User: My target is AP-4-A phosphorylase from the Microgenomates group, possibly just one domain of it: MHNHAPHNYNCPLCLAIQGIESDATMMKQADIFYRDDLVMAAINSKFIGNNPGHIIVFPVTHYENLYDLPEKEGNRIMNIAKEITLALKEIRKCDGTMILQNNEPASGQHAFHYHLHIFPRFEGDELHANMSDSRVATPEERKPFSSAMKEYFNK

My starting nanobody is: QVQLVETGGGLVQAGGSLRLSCAASGNNFNDYDMGWFRQAPGKQRELVAAINNNGRAAYADSVKGRFTISRDNTKGSVYLQMNSLKPEDTAVYYCAADRSSPDSFFWSYWGRGTQVTVSS

Predicted complex (target, then binder):
């Protein structure tokens, strides 16, 4: 068995999926810019290095990691990730995009609900060197990024 | 496990200053992001300021320029210097902690809070 979530895990992403804002999740409803029957996408609650406003995409049903992720959810996540990368190219004028997903604590997984990170990348941004330098972003700091993505997905 | 104890709250006149302290006990303080939250009566608890394990800080718009978060990794303490206090800053202030990780979405540890009251 490759699952690490403790018994009675109070999943912060499931709380956000349920529409709950509380101290048990950093995610605000205002961070969410896309939802369908299988997946949800939001601005990440932490900014990494000098890379503000990156995205996470996750299934609305709780699956802990890639090993548990059903094919239909995986396909939809990747289709939505493609659209998000195109949105980032248009909105952020980035030089590229990077996708990252951690499985198990040894890889850096700390939230035990599958989620795909999507970063806009810029030449010289040094994101790889700064991956361990995360900080909580305030709801106000996240709002411009979520608003821009909402506008894109509402076209 | 981390235990958090806030001190330094009290009554202060508008325009005054207070310094809140949060003593953290437990292993590996240097591996934690720290935050200050506040809750006014009848309102949701809100983030006031956060500081990561490398000293990078973020502030709510309502306190920028007036409040400063800092940490002393040797003592295992985090501080909130509050200047130019206003009556709307009246709240219970809570210290919070979570392991520094780009893959985290919650605050794992909370203090019991300390009352700050700003009179006009």
């Amino acid at each position: 068995m490759h699952n690490h979530a403790p018994h009675n895990y109070n999943c912060p992403l499931c709380l956000a999926i349920q529409g709950i804002e509380s101290d048990a999740t950093m995610m605000k409803q205002a961070d969410i810019f896309y939802r369908d029957d299988l997946v949800m996408a939001a601005i990440n609650s932490k900014f990494i290095g000098n890379n503000p406003g990156h995205i996470i995409v996750f299934p609305v049903t709780h699956y802990e990691n890639l090993y548990d992720l059903p094919e239909k959810e995986g396909n939809r996540i990747m289709n939505i990730a493609k659209e998000i990368t195109l949105a980032l190219k248009e909105i952020r004028k980035c030089d590229g995009t990077m996708i990252l997903q951690n499985n198990e604590p040894a890889s850096g997984q700390h939230a035990f609900h599958y989620h795909l990170h999507i970063f806009p990348r810029f030449e010289g941004d040094e994101l790889h060197a700064n991956m361990s330098d995360s900080r909580v972003a305030t709801p106000e700091e996240r709002k411009p990024f979520s608003s821009a993505m909402k506008e894109y997905f509402n076209k | 496990q981390v235990q958090l104890v806030e001190t330094g709250g009290g009554l202060v006149q508008a325009g005054g200053s207070l310094r809140l302290s949060c003593a953290a006990s437990g292993n590996n303080f240097n591996d934690y992001d720290m935050g200050w939250f506040r809750q006014a009566p009848g309102k949701q608890r809100e983030l006031v300021a956060a500081i990561n394990n490398n000293g990078r800080a973020a502030y709510a718009d309502s306190v920028k320029g007036r409040f400063t978060i800092s940490r002393d990794n040797t003592k295992g303490s985090v501080y909130l210097q509050m200047n130019s206090l206003k009556p709307e800053d009246t709240a219970v202030y809570y210290c919070a902690a979570d392991r520094s990780s780009p893959d985290s979405f919650f605050w794992s540890y909370w203090g019991r809070g300390t009352q700050v009251t700003v009179s006009s």

Where does it sit?

Reply: With each chain numbered sequentially, CDR3 reaches a hydrophobic patch around target P12, L13 and M26, and a polar area with target K46, H110, H115 and H117. CDR2 lies along target D133, S134 and R135. Every structure and outcome here is computed, and none is measured.

User: The first variant has D98F and F106E in CDR3. D98 grazes target K46, and F106 rests on target P12. What is the expected binding outcome?

Reply: Probably improved binding, so this becomes the running best. F98 packs against target M26, K46 and V136, while E106 makes only glancing contacts. Filling a largely hydrophobic spot plausibly helps, though neither edit is tested alone.

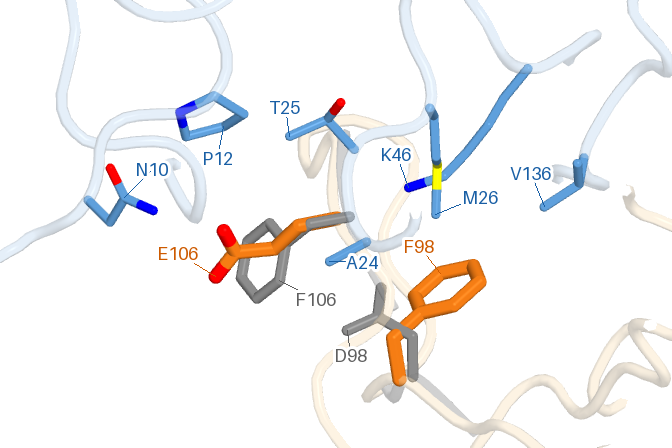
D98F and F106E near target P12, M26, K46 and V136, with old side chains gray, new ones orange and target residues blue. Here and below, any dashes link polar atoms that lie close in one sampled model; the text goes by what most predictions agree on, which may be fewer bonds.

User: Next are N54T and P102V. N54 hydrogen-bonds to target D133, and P102 packs against target I48. Does predicted binding survive intact?

Reply: No, it weakens. T54 and V102 keep those same partners, so the contacts leave the decline unexplained.

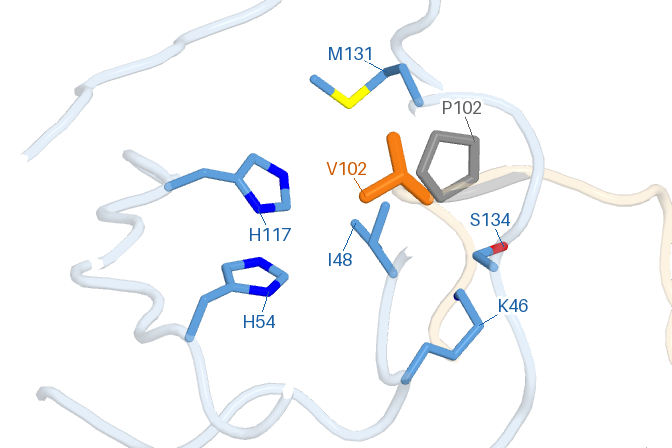
P102V among target K46, I48, H117 and M131.

User: Take Y59F with F105K. Y59 in CDR2 brushes target T138, while F105 nestles among target P12, L13, I56, A111 and H115. Characterise the predicted outcome.

Reply: Impaired binding. F59 still brushes T138. K105 gains a hydrogen bond to target N44 but loses I56 and H115. Placing a charge in this mostly hydrophobic pocket is the likelier cost.

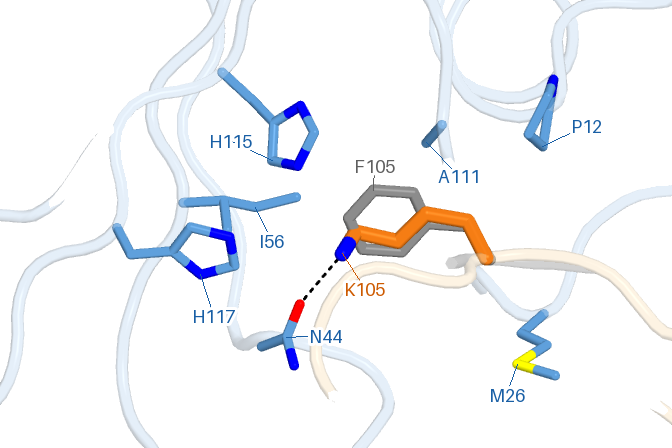
F105K with target P12, N44, I56 and H115.

User: D103 hydrogen-bonds to target H115, H117 and the backbone of H110 and A111, and S104 bonds to target K46. Can D103L with S104L be regarded as beneficial?

Reply: No, it is predicted to be strongly detrimental. L103 merely packs against H117, and L104 against H110. The leucines apparently dismantle a hydrogen-bond network and offer little in exchange.

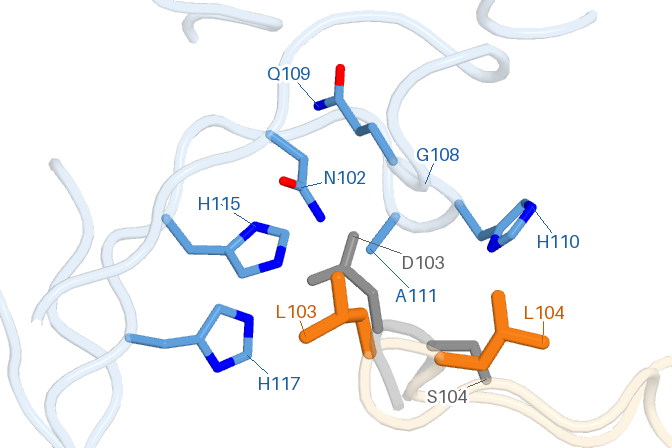
D103L and S104L beside target H110, A111, H115 and H117.

User: A58 in CDR2 lightly touches target R135, V136, T138 and E141, and S104 has its bonds to K46. Would I regret ordering A58Y with S104A?

Reply: Probably; predicted binding gets much worse. Y58 packs against R135, but A104 loses the K46 bonds, and binder N54 and R56 lose hydrogen bonds to target D133. The missing hydroxyl or a crowded CDR2 could be responsible.

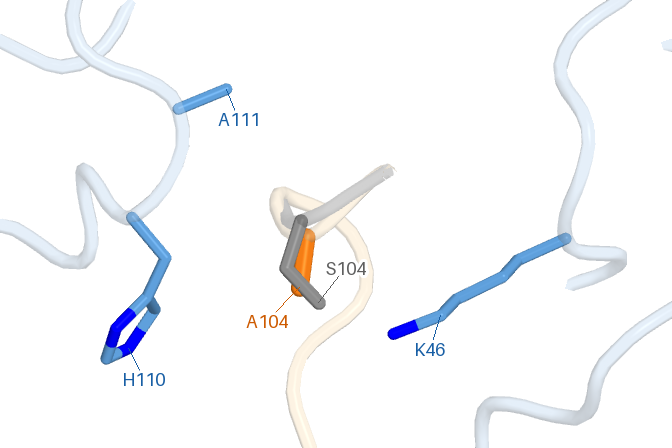
S104A near target K46, H110 and A111.

User: What is the expected outcome of D103Y with F105Y, replacing the aspartate bonded to the target's histidines and the phenylalanine in its hydrophobic pocket?

Reply: Probably unchanged binding, so the running best stays. Y103 gives up the hydrogen bonds but packs against target L100, N102, G108, H117 and M131. Y105 keeps the pocket contacts and bonds to target N44. Broader packing may compensate for the lost network.

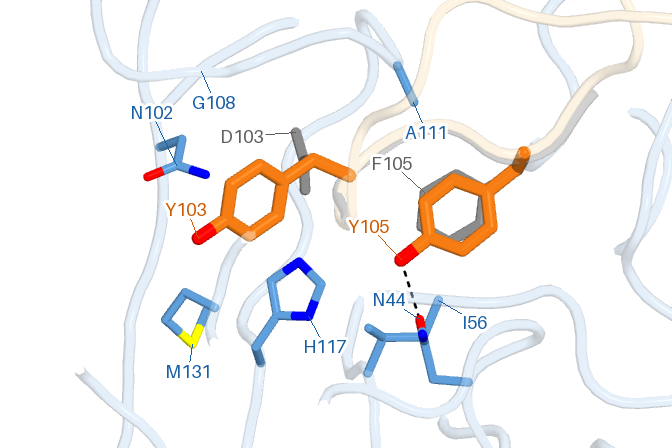
D103Y and F105Y among target N44, I56, N102, H117 and M131.

User: R56 in CDR2 forms a salt bridge with target D133 and bonds to the backbone there and at G49. F105 fills its pocket. Is binding expected to survive R56D with F105W?

Reply: No, it weakens sharply. W105 retains the pocket contacts and bonds to target N44, whereas D56 puts a negative charge beside D133. Turning attraction into repulsion is the likely cause.

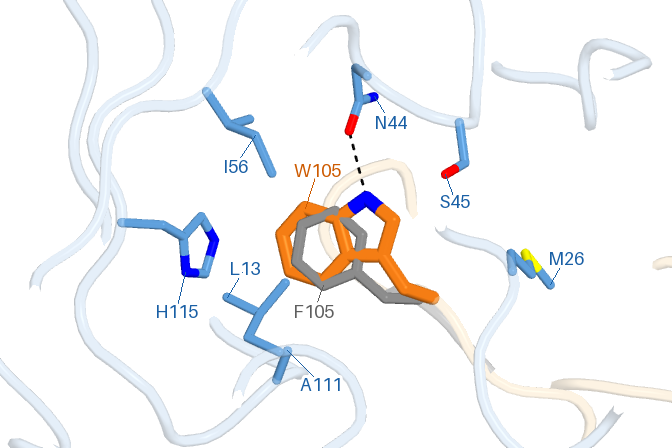
F105W with target L13, M26, N44 and I56.

User: Consider A57E, D103L and W107R. A57 in CDR2 skims target R135, D103 holds the histidines, and W107 in CDR3 lies against target M26 and V136. Characterise the predicted outcome.

Reply: Severely impaired binding. The complex cannot be modelled reliably, so there are no new contacts to interpret. Losing both a polar anchor and aromatic packing may be too much.

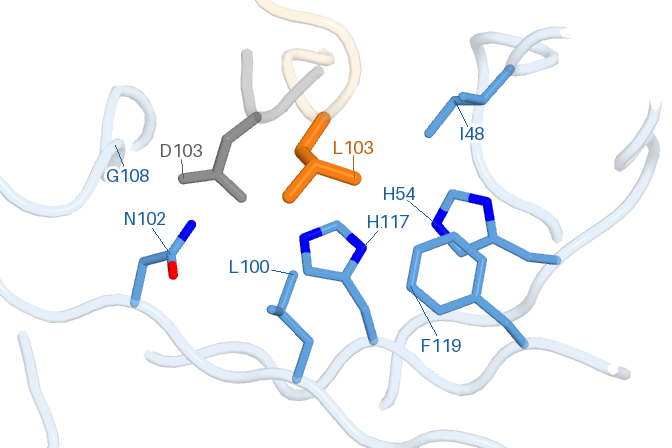
D103L near target I48, H54, L100 and H117.

User: N54 bonds to target D133, and Y59 just reaches target T138. Can N54D with Y59R be expected to benefit binding?

Reply: No, it is predicted to be detrimental. R59 remains peripheral, while D54 trades the hydrogen bond for a like charge next to D133. That repulsion probably contributes.

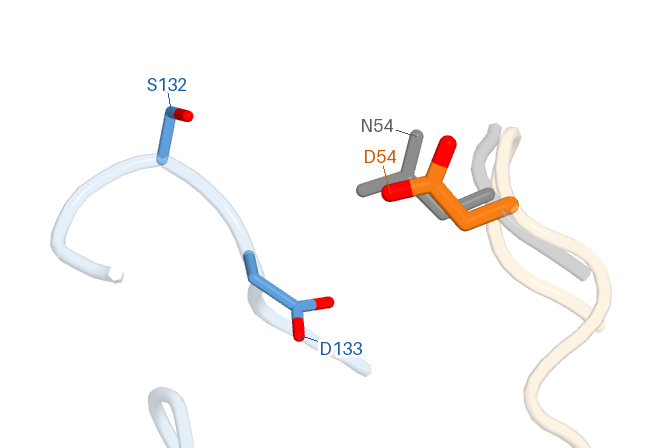
N54D beside target S132 and D133.

User: N52 in CDR2 bonds to target D133 and the S134 backbone, and packs against R135. A57 and Y59 skim target R135 and T138. Would I regret N52K, A57P and Y59R?

Reply: Probably; predicted binding gets far worse. K52 keeps only the S134 bond, P57 has no lasting contact, and R59 stays marginal. Binder N54 and R56 also lose hydrogen bonds, suggesting that lysine or proline unsettles CDR2. A positive charge near D133 does not guarantee a gain.

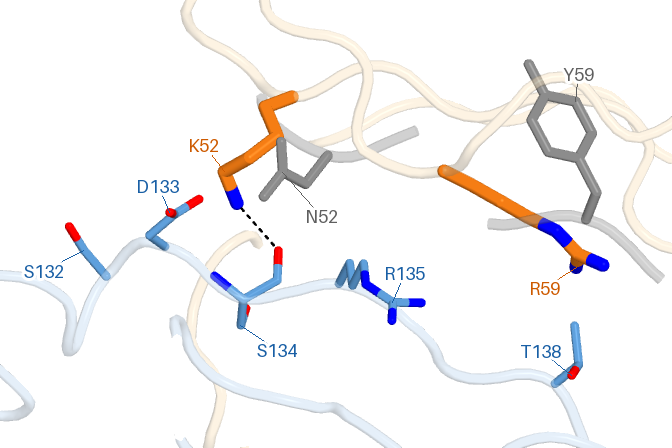
N52K and Y59R along target D133, S134, R135 and T138.

User: What is the expected outcome of N54Q, Y59I and F105W? The old residues respectively bond to target D133, graze T138 and fill the hydrophobic pocket.

Reply: Probably unchanged binding. Q54 packs against D133 and bonds to the target S132 backbone, I59 grazes T138, and W105 adds target N44 and H117. Tryptophan seems tolerated, which points further toward R56D in the earlier decline.

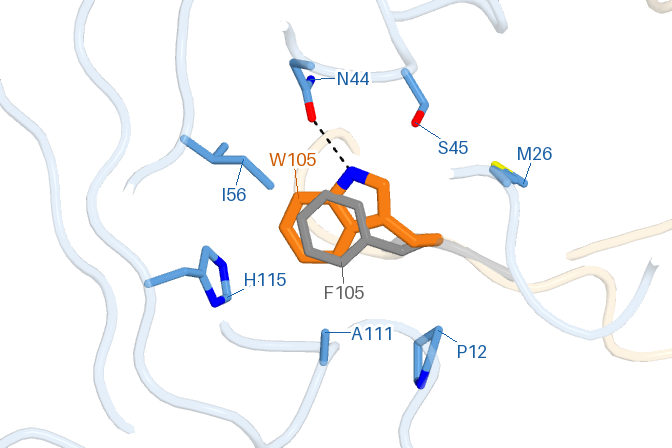
F105W among target P12, N44, I56 and H115.

User: P102 leans on target I48, and F105 spans the pocket from target P12 to H115. Does predicted binding survive P102W with F105L?

Reply: Yes, essentially intact, though nothing is carried forward. W102 extends to target L100, H117 and M131, while L105 loses I56 and H115. A gain at one position may offset a loss at the other.

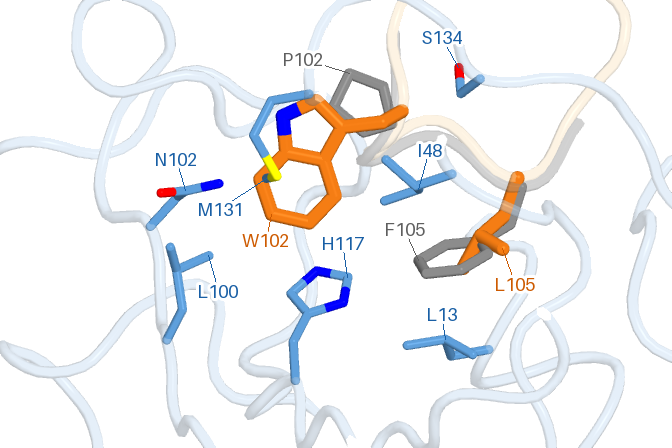
P102W and F105L with target L13, I48, L100, H117 and M131.

User: R56 pairs with target D133 but also sits close to the positive target R135. S108 in CDR3 has no stable contact. Characterise the predicted outcome of R56K with S108G.

Reply: Improved binding, making this the running best. K56 keeps the salt bridge and, although it loses the backbone bonds, no longer crowds R135. Binder A58 now packs there. Reduced repulsion may help, but G108, still out of contact, could also matter through loop shape.

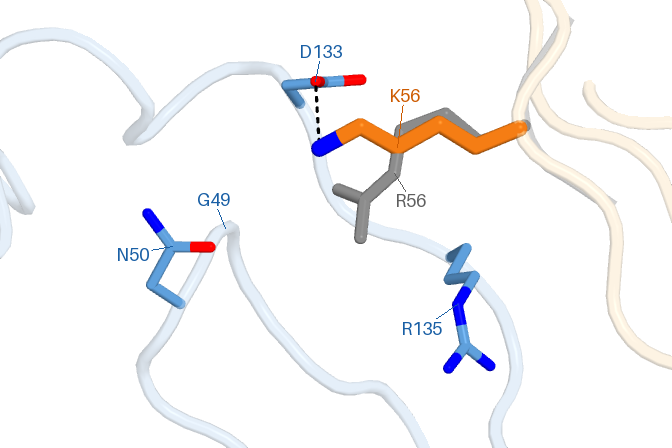
R56K near target G49, D133 and R135.

User: N54 bonds to target D133, and P102 now contacts target I48 and S134. Can N54V with P102K be regarded as beneficial?

Reply: No, it is detrimental in the prediction. V54 cannot form that side-chain hydrogen bond. K102 reaches target L100, H117 and M131, but brings a charge into largely nonpolar surroundings. Either could hurt.

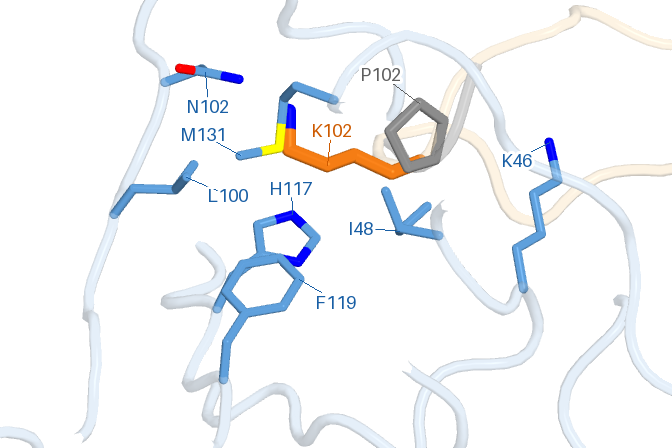
P102K among target I48, L100, H117 and M131.

User: Y59 has its light touch on target T138, and F98 covers target M26 and V136. Would I regret Y59M with F98I?

Reply: Not really; predicted binding is about the same, and the running best stands. M59 stays at the edge. I98 keeps M26 but loses V136, while binder D33 regains a starting salt bridge with target K46, perhaps compensating.

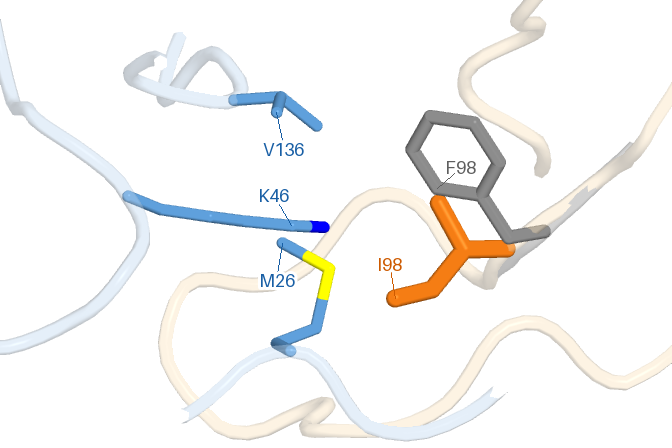
F98I beside target M26, K46 and V136.

User: N53 in CDR2 has no persistent contact, and A57 skims target R135. R99 in CDR3 packs against target H110 and bonds to K46 through its backbone. What is the expected outcome of N53K, A57T and R99P?

Reply: Probably improved binding, and all three join the running best. K53 and T57 only brush target S132 and R135, while P99 keeps both of the arginine's contacts. Binder S100 and S104 gain hydrogen bonds to target S134 and K46. Proline may steady the loop, but the edits are not separated.

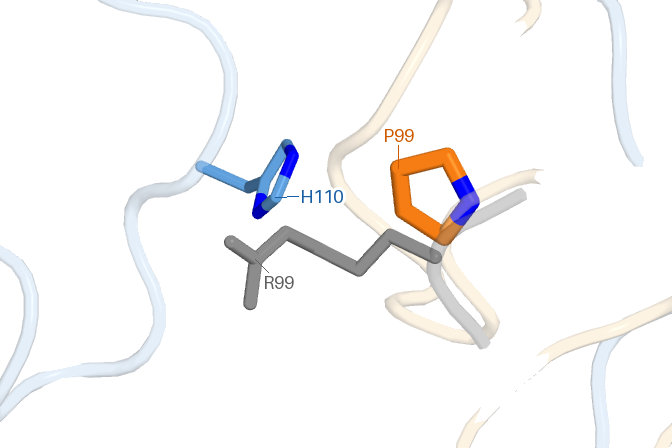
R99P next to target H110.

User: Y59 still grazes target T138, while S104 bonds to target K46 and packs against H110. Does predicted binding survive Y59R with S104T?

Reply: No, it weakens. R59 again adds no real contact. T104 loses the K46 bond despite keeping a hydroxyl, so its extra methyl may fit poorly, though Y59R could share the blame.

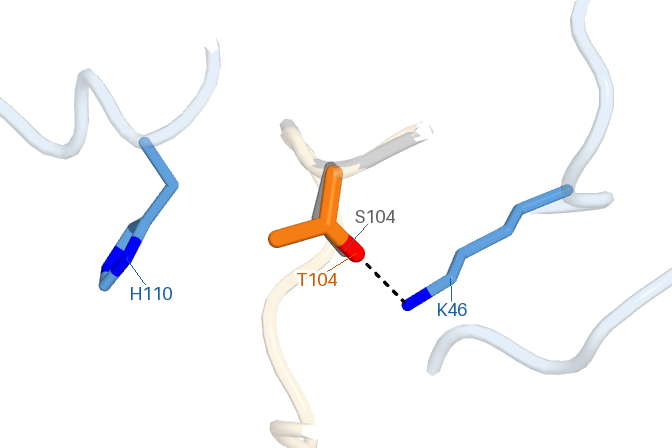
S104T near target K46 and H110.

User: Which design comes out best overall?

Reply: The one carrying N53K, R56K, A57T, D98F, R99P, F106E and S108G: QVQLVETGGGLVQAGGSLRLSCAASGNNFNDYDMGWFRQAPGKQRELVAAINKNGKTAYADSVKGRFTISRDNTKGSVYLQMNSLKPEDTAVYYCAAFPSSPDSFEWGYWGRGTQVTVSS

Its predicted binding is far better than the start's, and its interface is modelled with confidence.

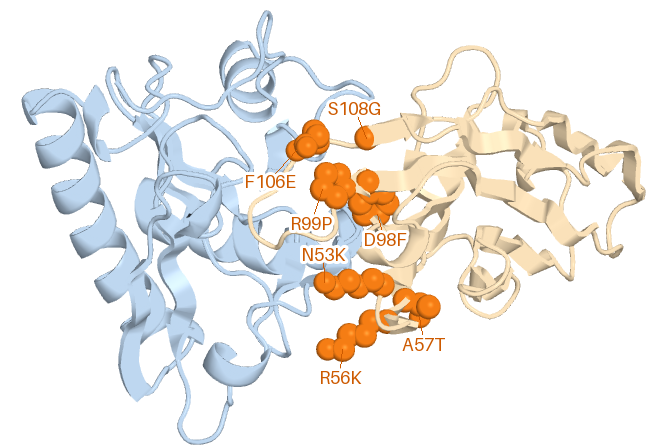
The whole final complex, with the target pale blue, the binder pale orange and side chains that differ from the start as orange spheres.

User: What does this target want from a binder?

Reply: In CDR3, the predictions favor hydrophobic residues at 98 and 107 against target M26 and V136, and an aromatic ring at 105 in the pocket by target P12, L13 and I56. They favor D103 bonded to the target's histidines and S104 by target K46, with prolines at 99 and 102. Tyrosine at 103 and tryptophan at 102 appear tolerable, each alongside an edit at 105.

In CDR2, they favor neutral amides at 52 and 54, and a positive residue at 56, with lysine the apparent preference, all facing target D133.

They disfavor acids at 54 or 56, lysine at 52, 102 or 105, leucine at 103, arginine at 59 or 107, and every tested replacement of S104. Because all the edits come in combinations, these preferences for individual positions remain inferences.